# Side-chain swaps in a minibinder against flagellar protein FlbD

The target is flagellar protein FlbD.

Target sequence: MIMVTRLNGSRFAVNPDLVARLHASPDTTLVMVDGVSYVVTETLDEVIDEIVAFRARVIAMARRIEESAPAPLTAVRPLPEDER

Starting binder sequence: SSEAEIRRRMERYSDRFQRYADEAAERLGDPTAYFYLINFKDDLVEERPRNAADLRRTFDRLEGDYEPRLRRRFGDDANYLLDLARRYFRLIQ

Here is the predicted structure of the unmutated complex.
Amino acid sequence: MIMVTRLNGSRFAVNPDLVARLHASPDTTLVMVDGVSYVVTETLDEVIDEIVAFRARVIAMARRIEESAPAPLTAVRPLPEDER
Amino acid sequence: SSEAEIRRRMERYSDRFQRYADEAAERLGDPTAYFYLINFKDDLVEERPRNAADLRRTFDRLEGDYEPRLRRRFGDDANYLLDLARRYFRLIQ
């Protein structure tokens, strides 16, 4: 989820996987896959940066989970857990 | 008008306002008119005005938020778009 701000100052979360397109005219508009639109105060670049940051956090969390996986109890040289 | 009555009228006239927004986009040759009008209406609905006086205060504030943006994009045609929003306000008050 990313946080965006309506023109009235109210903030809300948007699922970036459901955004069909973004454009600025000059305010940024998010057009959802179901046709619903949101006009927001964030710039086009700010929204894109939020989407990038969200996806980077997801990747970082996945790597932390993989890195914290417990070591195998056997004497056999283990493969990484993602190969199980 | 009570909050419940205002919300019922907002729902009743939602399709009519959709047609205002479609007409505006077509007339101006610019789909951005549709996006601004729909979002104005959605913001008004989500503010949940409690009575007629609260509805008027909310509408006036949203006009202030939207007017400079509409004028930047549409110049004097912003007057036409604001008039469409005022038609909706009159229907729901």

All structures and changes in binding described here come from computation, and none has been measured.

## The edge along target R6 and N8

The first variant carries L62F in binder helix 3, where the leucine only grazes target N8. It scores below the parent sequence (the best design so far, here the starting one). No reliable complex is predicted, so contacts cannot explain the drop.

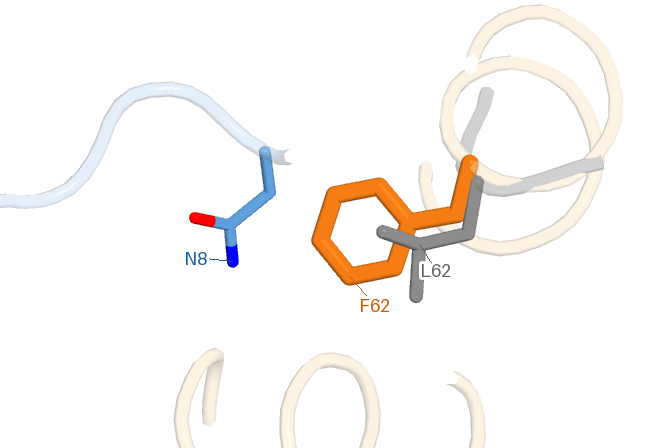
L62F beside target N8, with the old side chain in gray, the new one in orange and the target in blue. Here and below, any dashes link polar atoms that lie close in one sampled model; the discussion ignores those that don't recur across predictions.

D43K replaces a helix 2 aspartate that forms a salt bridge with target R6 and rests against target N8. The modelled interaction gets much weaker. The binder cannot be placed with confidence, plausibly because the lysine brings a positive charge up to the target's arginine.

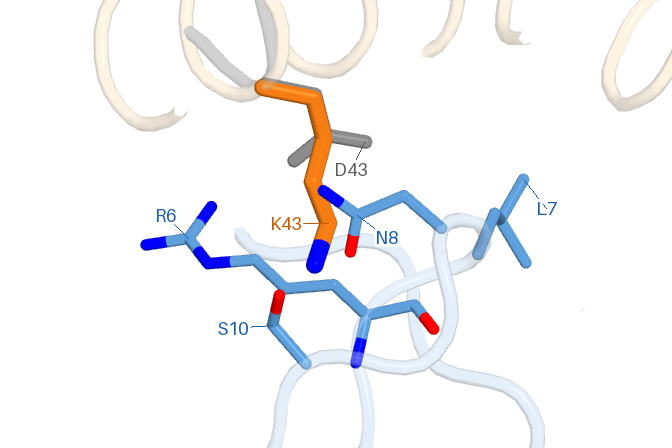
D43K laid onto the earlier design's pose, near target R6, L7, N8 and S10.

## The target's strand face and S25–D27 loop

T32Q+F35Q alters helix 2, where the threonine lies against target S25 and the phenylalanine covers target H23, T29, V31 and S37. This variant scores about level with the parent sequence. Binder Q32 stays on target S25 and hydrogen bonds to target T29, while binder Q35 bonds to target S37. The new polar contacts may offset the lost aromatic packing.

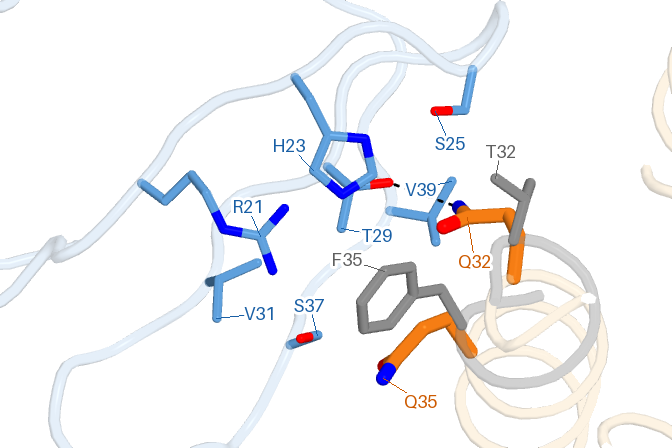
T32Q+F35Q with target residues including H23, S25, T29, V31 and S37.

F35W+R69E enlarges the same aromatic side chain and reverses the charge of a helix 3 arginine, which touches target L7 and forms a salt bridge with target D27. The pair scores below the parent sequence, and its binding geometry is uncertain. Repulsion from target D27 or crowding by the tryptophan could be responsible.

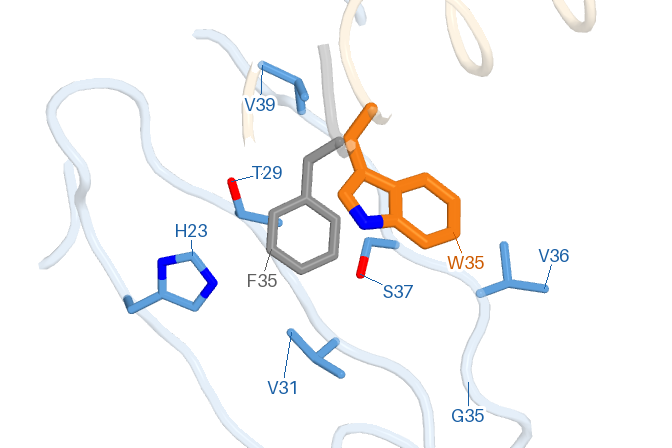
F35W with target residues including H23, T29, V31, S37 and V39.

D43A+R72W replaces the aspartate paired with target R6 and a helix 3 arginine lying on target P26. The modelled interaction is essentially unchanged. Binder W72 still meets the proline, while A43 hardly reaches target R6 or N8. Binder N39 gains a hydrogen bond to target R6, and binder D65 now touches target N8. The salt bridge thus appears dispensable, at least in this combination.

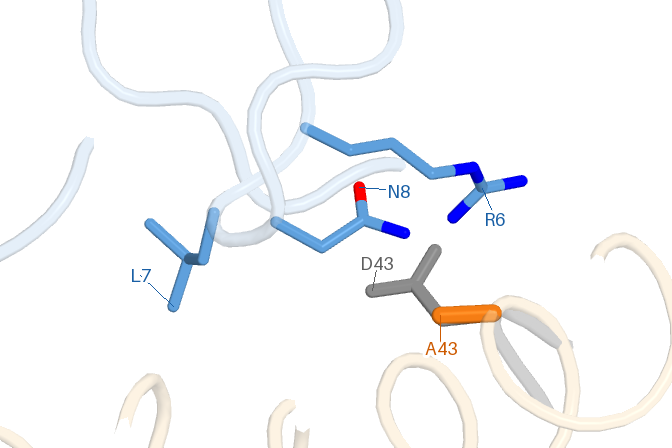
D43A next to target R6, L7 and N8.

R69H puts histidine in place of the arginine that contacts target L7 and pairs with target D27. The variant scores above the parent sequence and takes over that role. The histidine touches both residues and hydrogen bonds to the aspartate. Elsewhere, binder N39 gains hydrogen bonds to target R6 and binder D65 reaches target N8, while binder E46 loses its salt bridge to target R6. A shorter polar side chain may let the helices settle more favorably.

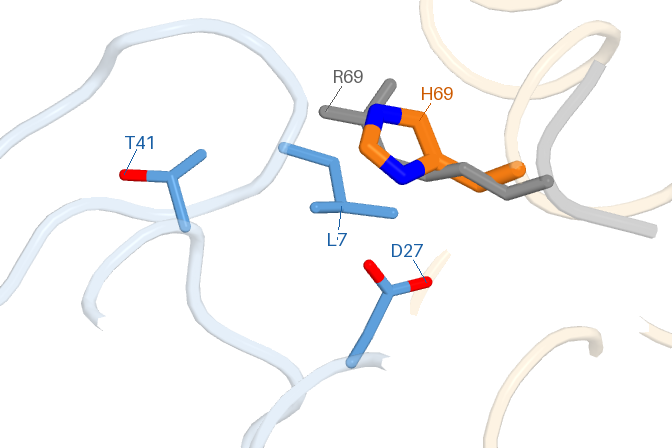
R69H among target L7, D27 and T41.

## Binder helix 2 opposite target R6, N8 and S37–V39

E47Y exchanges a glutamate that hydrogen bonds to target N8 for tyrosine. The modelled interaction gets weaker. The ring finds no lasting contact with the target, so the lost hydrogen bond is the likely cost.

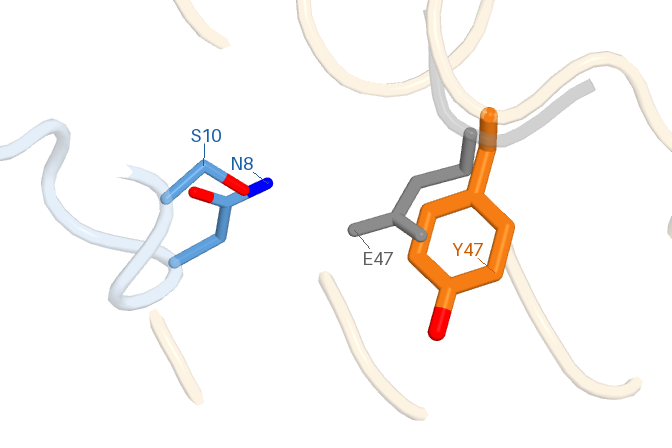
E47Y near target N8 and S10.

N39T changes an asparagine that hydrogen bonds to target R6 and to the backbone of target S37 and V39, while lying against target Y38 and V39. This variant scores far below the parent sequence and yields no dependable bound structure. Threonine, shorter and branched near its backbone, probably cannot reproduce the amide's bonds to the strand.

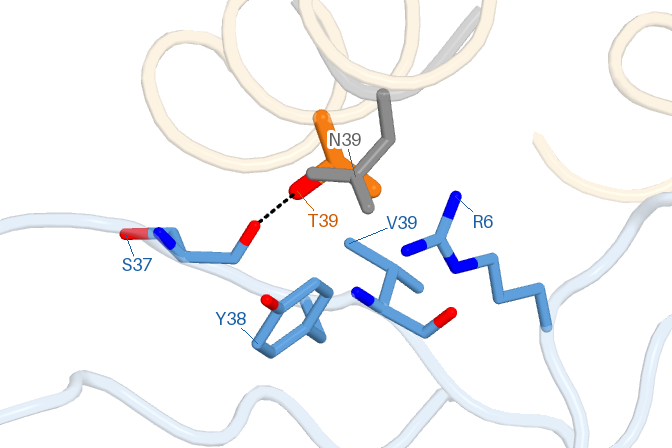
N39T opposite target R6, S37, Y38 and V39.

## Target H23, S25 and the nearby strands

T32D places an acid where the threonine now only brushes target S25. The modelled interaction gets much stronger, and the swap joins R69H in the parent sequence. The aspartate hydrogen bonds to target H23 and sits against target S25. Binder Y36 also gains hydrogen bonds to that serine, although binder R73 loses its bond to the serine's backbone and its contact with target P26. A well-placed hydrogen bond acceptor seems to anchor this end of helix 2.

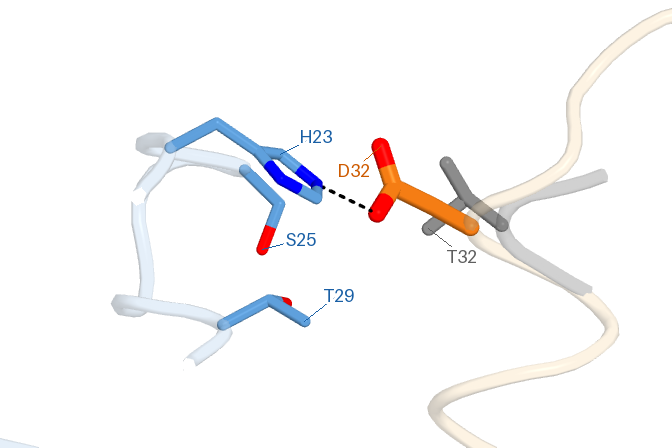
T32D beside target H23, S25 and T29.

R73P substitutes proline for a helix 3 arginine that rests on target S25. The result scores below the parent sequence. The proline touches target P26 instead, and binder Y36 no longer packs against target S25. Proline cannot donate a hydrogen bond and may distort the helix here.

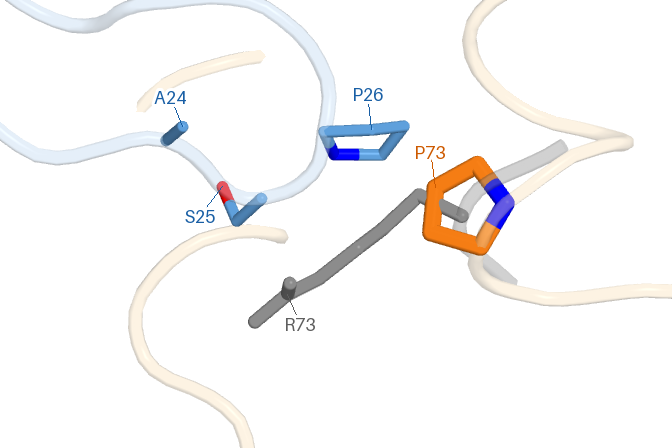
R73P next to target A24, S25 and P26.

D32M trades the aspartate engaging target H23 and S25 for a nonpolar chain. The modelled interaction gets far weaker. Methionine makes only glancing contact with target H23, S25 and T29, and binder F35 comes away from target H23 and T29. This polar patch apparently prefers a hydrogen bonding partner.

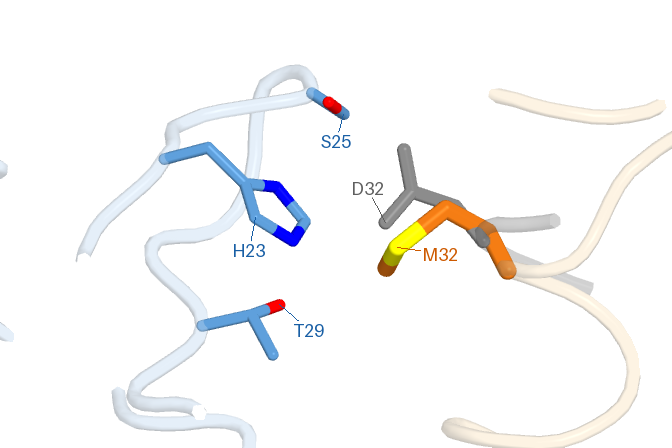
D32M near target H23, S25 and T29.

N39W introduces a large ring where asparagine links target R6 to the backbone of target S37 and V39. It scores far below the parent sequence. Tryptophan spreads over target T29, S37, Y38 and V39 and keeps the S37 backbone bond, but not those to R6 or V39. Binder D32 and F35 both lose target H23, suggesting that the bulk also displaces the helix.

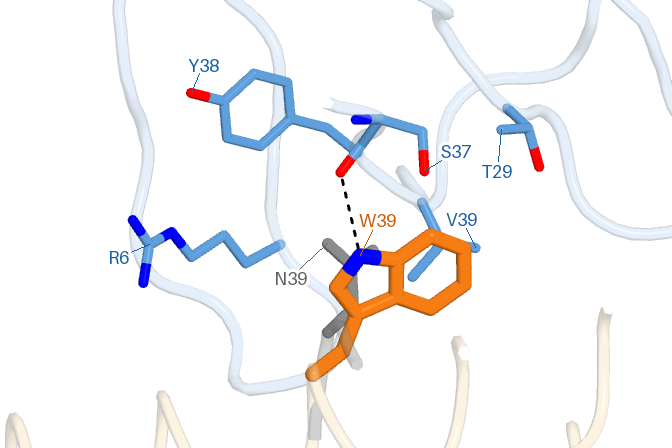
N39W among target R6, T29, S37, Y38 and V39.

F35T+R73K shrinks the phenylalanine covering target H23, T29 and S37 and changes the arginine on target S25 to lysine. The modelled interaction gets stronger, and both swaps enter the parent sequence. Binder T35 fits against target S37 and V39. Binder K73 touches target P26 and hydrogen bonds to the side chain and backbone of target S25, bonds that binder Y36 gives up. The lysine may suit the loop and the threonine the strand, but their contributions cannot be separated.

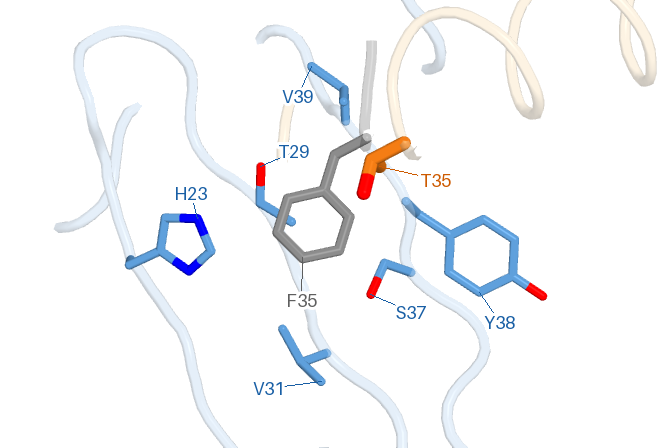
F35T with target residues including H23, T29, S37 and V39.

D32Q puts a neutral amide in place of the aspartate, which now hydrogen bonds to target H23 and S25. The variant scores about the same as the parent sequence, which keeps D32. Glutamine lies against target H23 and bonds to target T29. In this background, hydrogen bonding seems to matter more than negative charge.

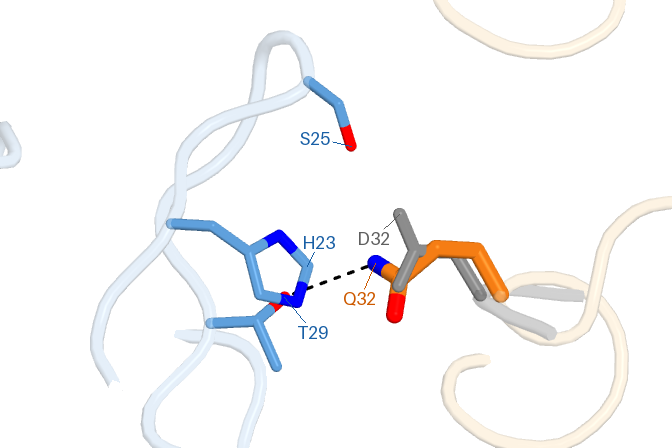
D32Q beside target H23, S25 and T29.

## Binder helix 3 over the target's S25–D27 loop

R72K exchanges one basic residue for another at the contact with target P26. The modelled interaction holds steady, and the swap is not retained. Lysine meets the proline as arginine and tryptophan do, which suggests a contact with little chemical preference.

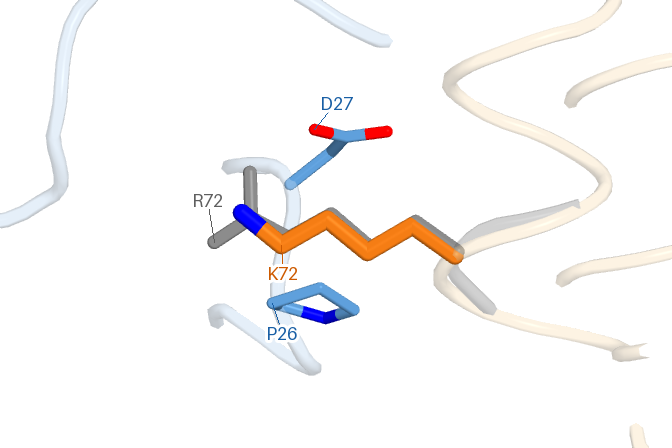
R72K near target P26 and D27.

H69I+K73L replaces the histidine bonded to target D27 and the lysine bonded to target S25 with hydrocarbon side chains. Together they score far below the parent sequence, with no convincing placement on the target. Neither side chain can hydrogen bond to the loop, a likely cause, though the share of each is unknown.

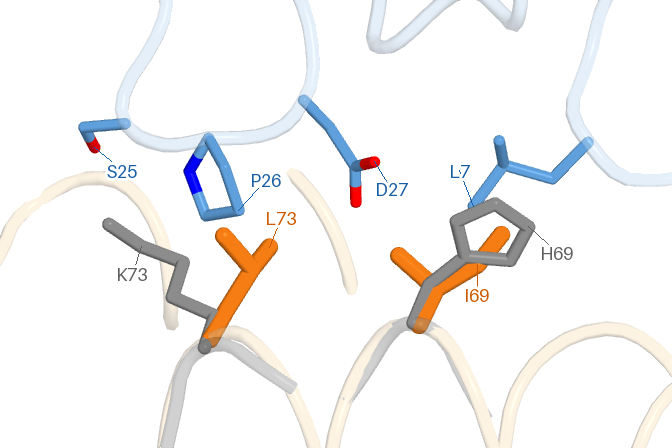
H69I+K73L laid onto the earlier design's pose, with target L7, S25, P26 and D27.

## Both binder helices around target R6–N8 and D27

D43Y+D65L replaces the aspartate paired with target R6 and a helix 3 aspartate, both of which touch target N8. The modelled interaction gets much weaker. Both new residues still reach target N8, and the tyrosine also lies on target R6. Binder E46 regains its salt bridge to that arginine, but the backbone of binder N39 no longer bonds to it, and binder E47 loses its bond to target N8. Since alanine at binder position 43 is tolerated in an earlier pair, added bulk or the change at 65 is a likelier cause than the missing charge at 43.

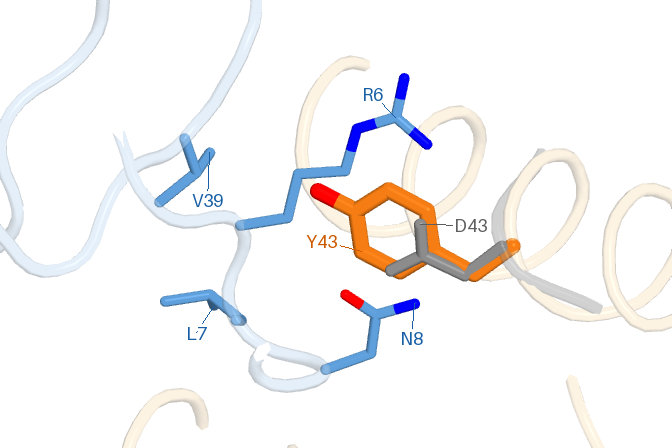
D43Y among target R6, L7, N8 and V39.

N39R+D65Y changes the asparagine bonded to the backbone of target S37 and V39, along with the aspartate beside target N8. This combination scores far below the parent sequence. Binder R39 merely leans on target Y38, and binder Y65 covers target L7 and N8 while binder E47 and L62 lose hold of N8. The missing strand bonds would fit the other results at position 39, although the tyrosine may add to the loss.

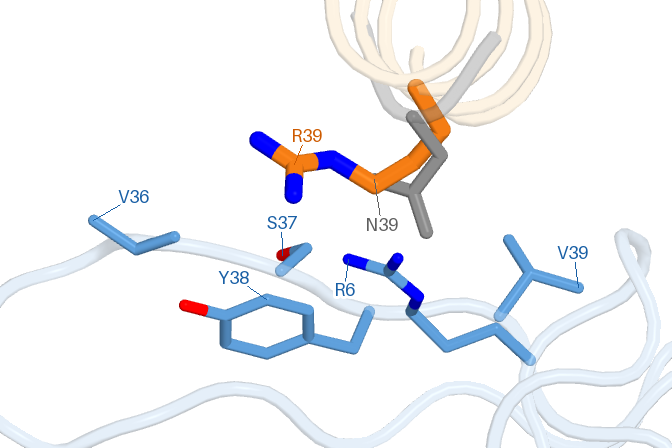
N39R with target R6, V36, S37, Y38 and V39.

Y36R+R72Y replaces a helix 2 tyrosine that sits among target L7, D27 and V39 and hydrogen bonds to D27, plus the arginine on target P26. The modelled interaction gets far weaker. Binder R36 forms a salt bridge with target D27 and bonds to the backbone of target S25 but does not touch target L7, while binder Y72 stays on the proline. Given the tolerance at position 72, losing the aromatic ring at 36 is the more probable cause, though it is not tested alone.

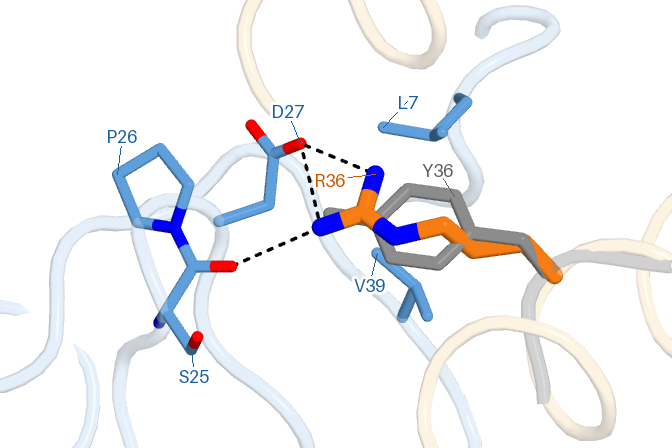
Y36R among target L7, S25, P26, D27 and V39.

## The interface as a whole

The best design carries T32D+F35T+R69H+R73K. It scores far above the starting sequence, and its interface is predicted with confidence.

Final binder sequence: SSEAEIRRRMERYSDRFQRYADEAAERLGDPDAYTYLINFKDDLVEERPRNAADLRRTFDRLEGDYEPHLRRKFGDDANYLLDLARRYFRLIQ

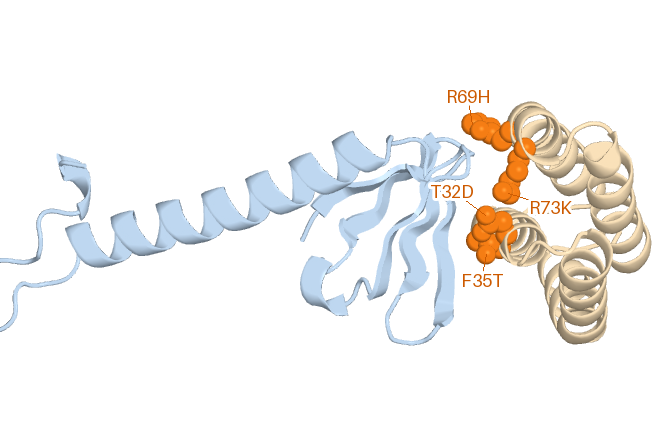
The final complex, with the target in pale blue, the binder in pale orange and the side chains that differ from the start as orange spheres.

Against FlbD, the predictions favor well-placed hydrogen bonds over added hydrophobic bulk. On binder helix 2, they favor asparagine at 39 to pair with the backbone of target S37 and V39, and aspartate or glutamine at 32 for the polar patch around target H23. Tyrosine at 36 appears to suit the space among target L7, D27 and V39, and glutamate at 47 supplies a bond to target N8. Position 35 need not be aromatic, as threonine does well there alongside binder K73.

On binder helix 3, the predictions favor hydrogen bond donors facing the target's loop: histidine at 69 for target D27 and lysine at 73 for target S25. Position 72 accepts varied side chains against target P26.

The predictions disfavor replacing binder N39, as well as methionine at 32, lysine at 43, tyrosine at 47, phenylalanine at 62 and proline at 73. On the less direct evidence of paired swaps, they also disfavor arginine at 36, tryptophan at 35 with an acid at 69, nonpolar residues at both 69 and 73, and bulky residues at 43 and 65.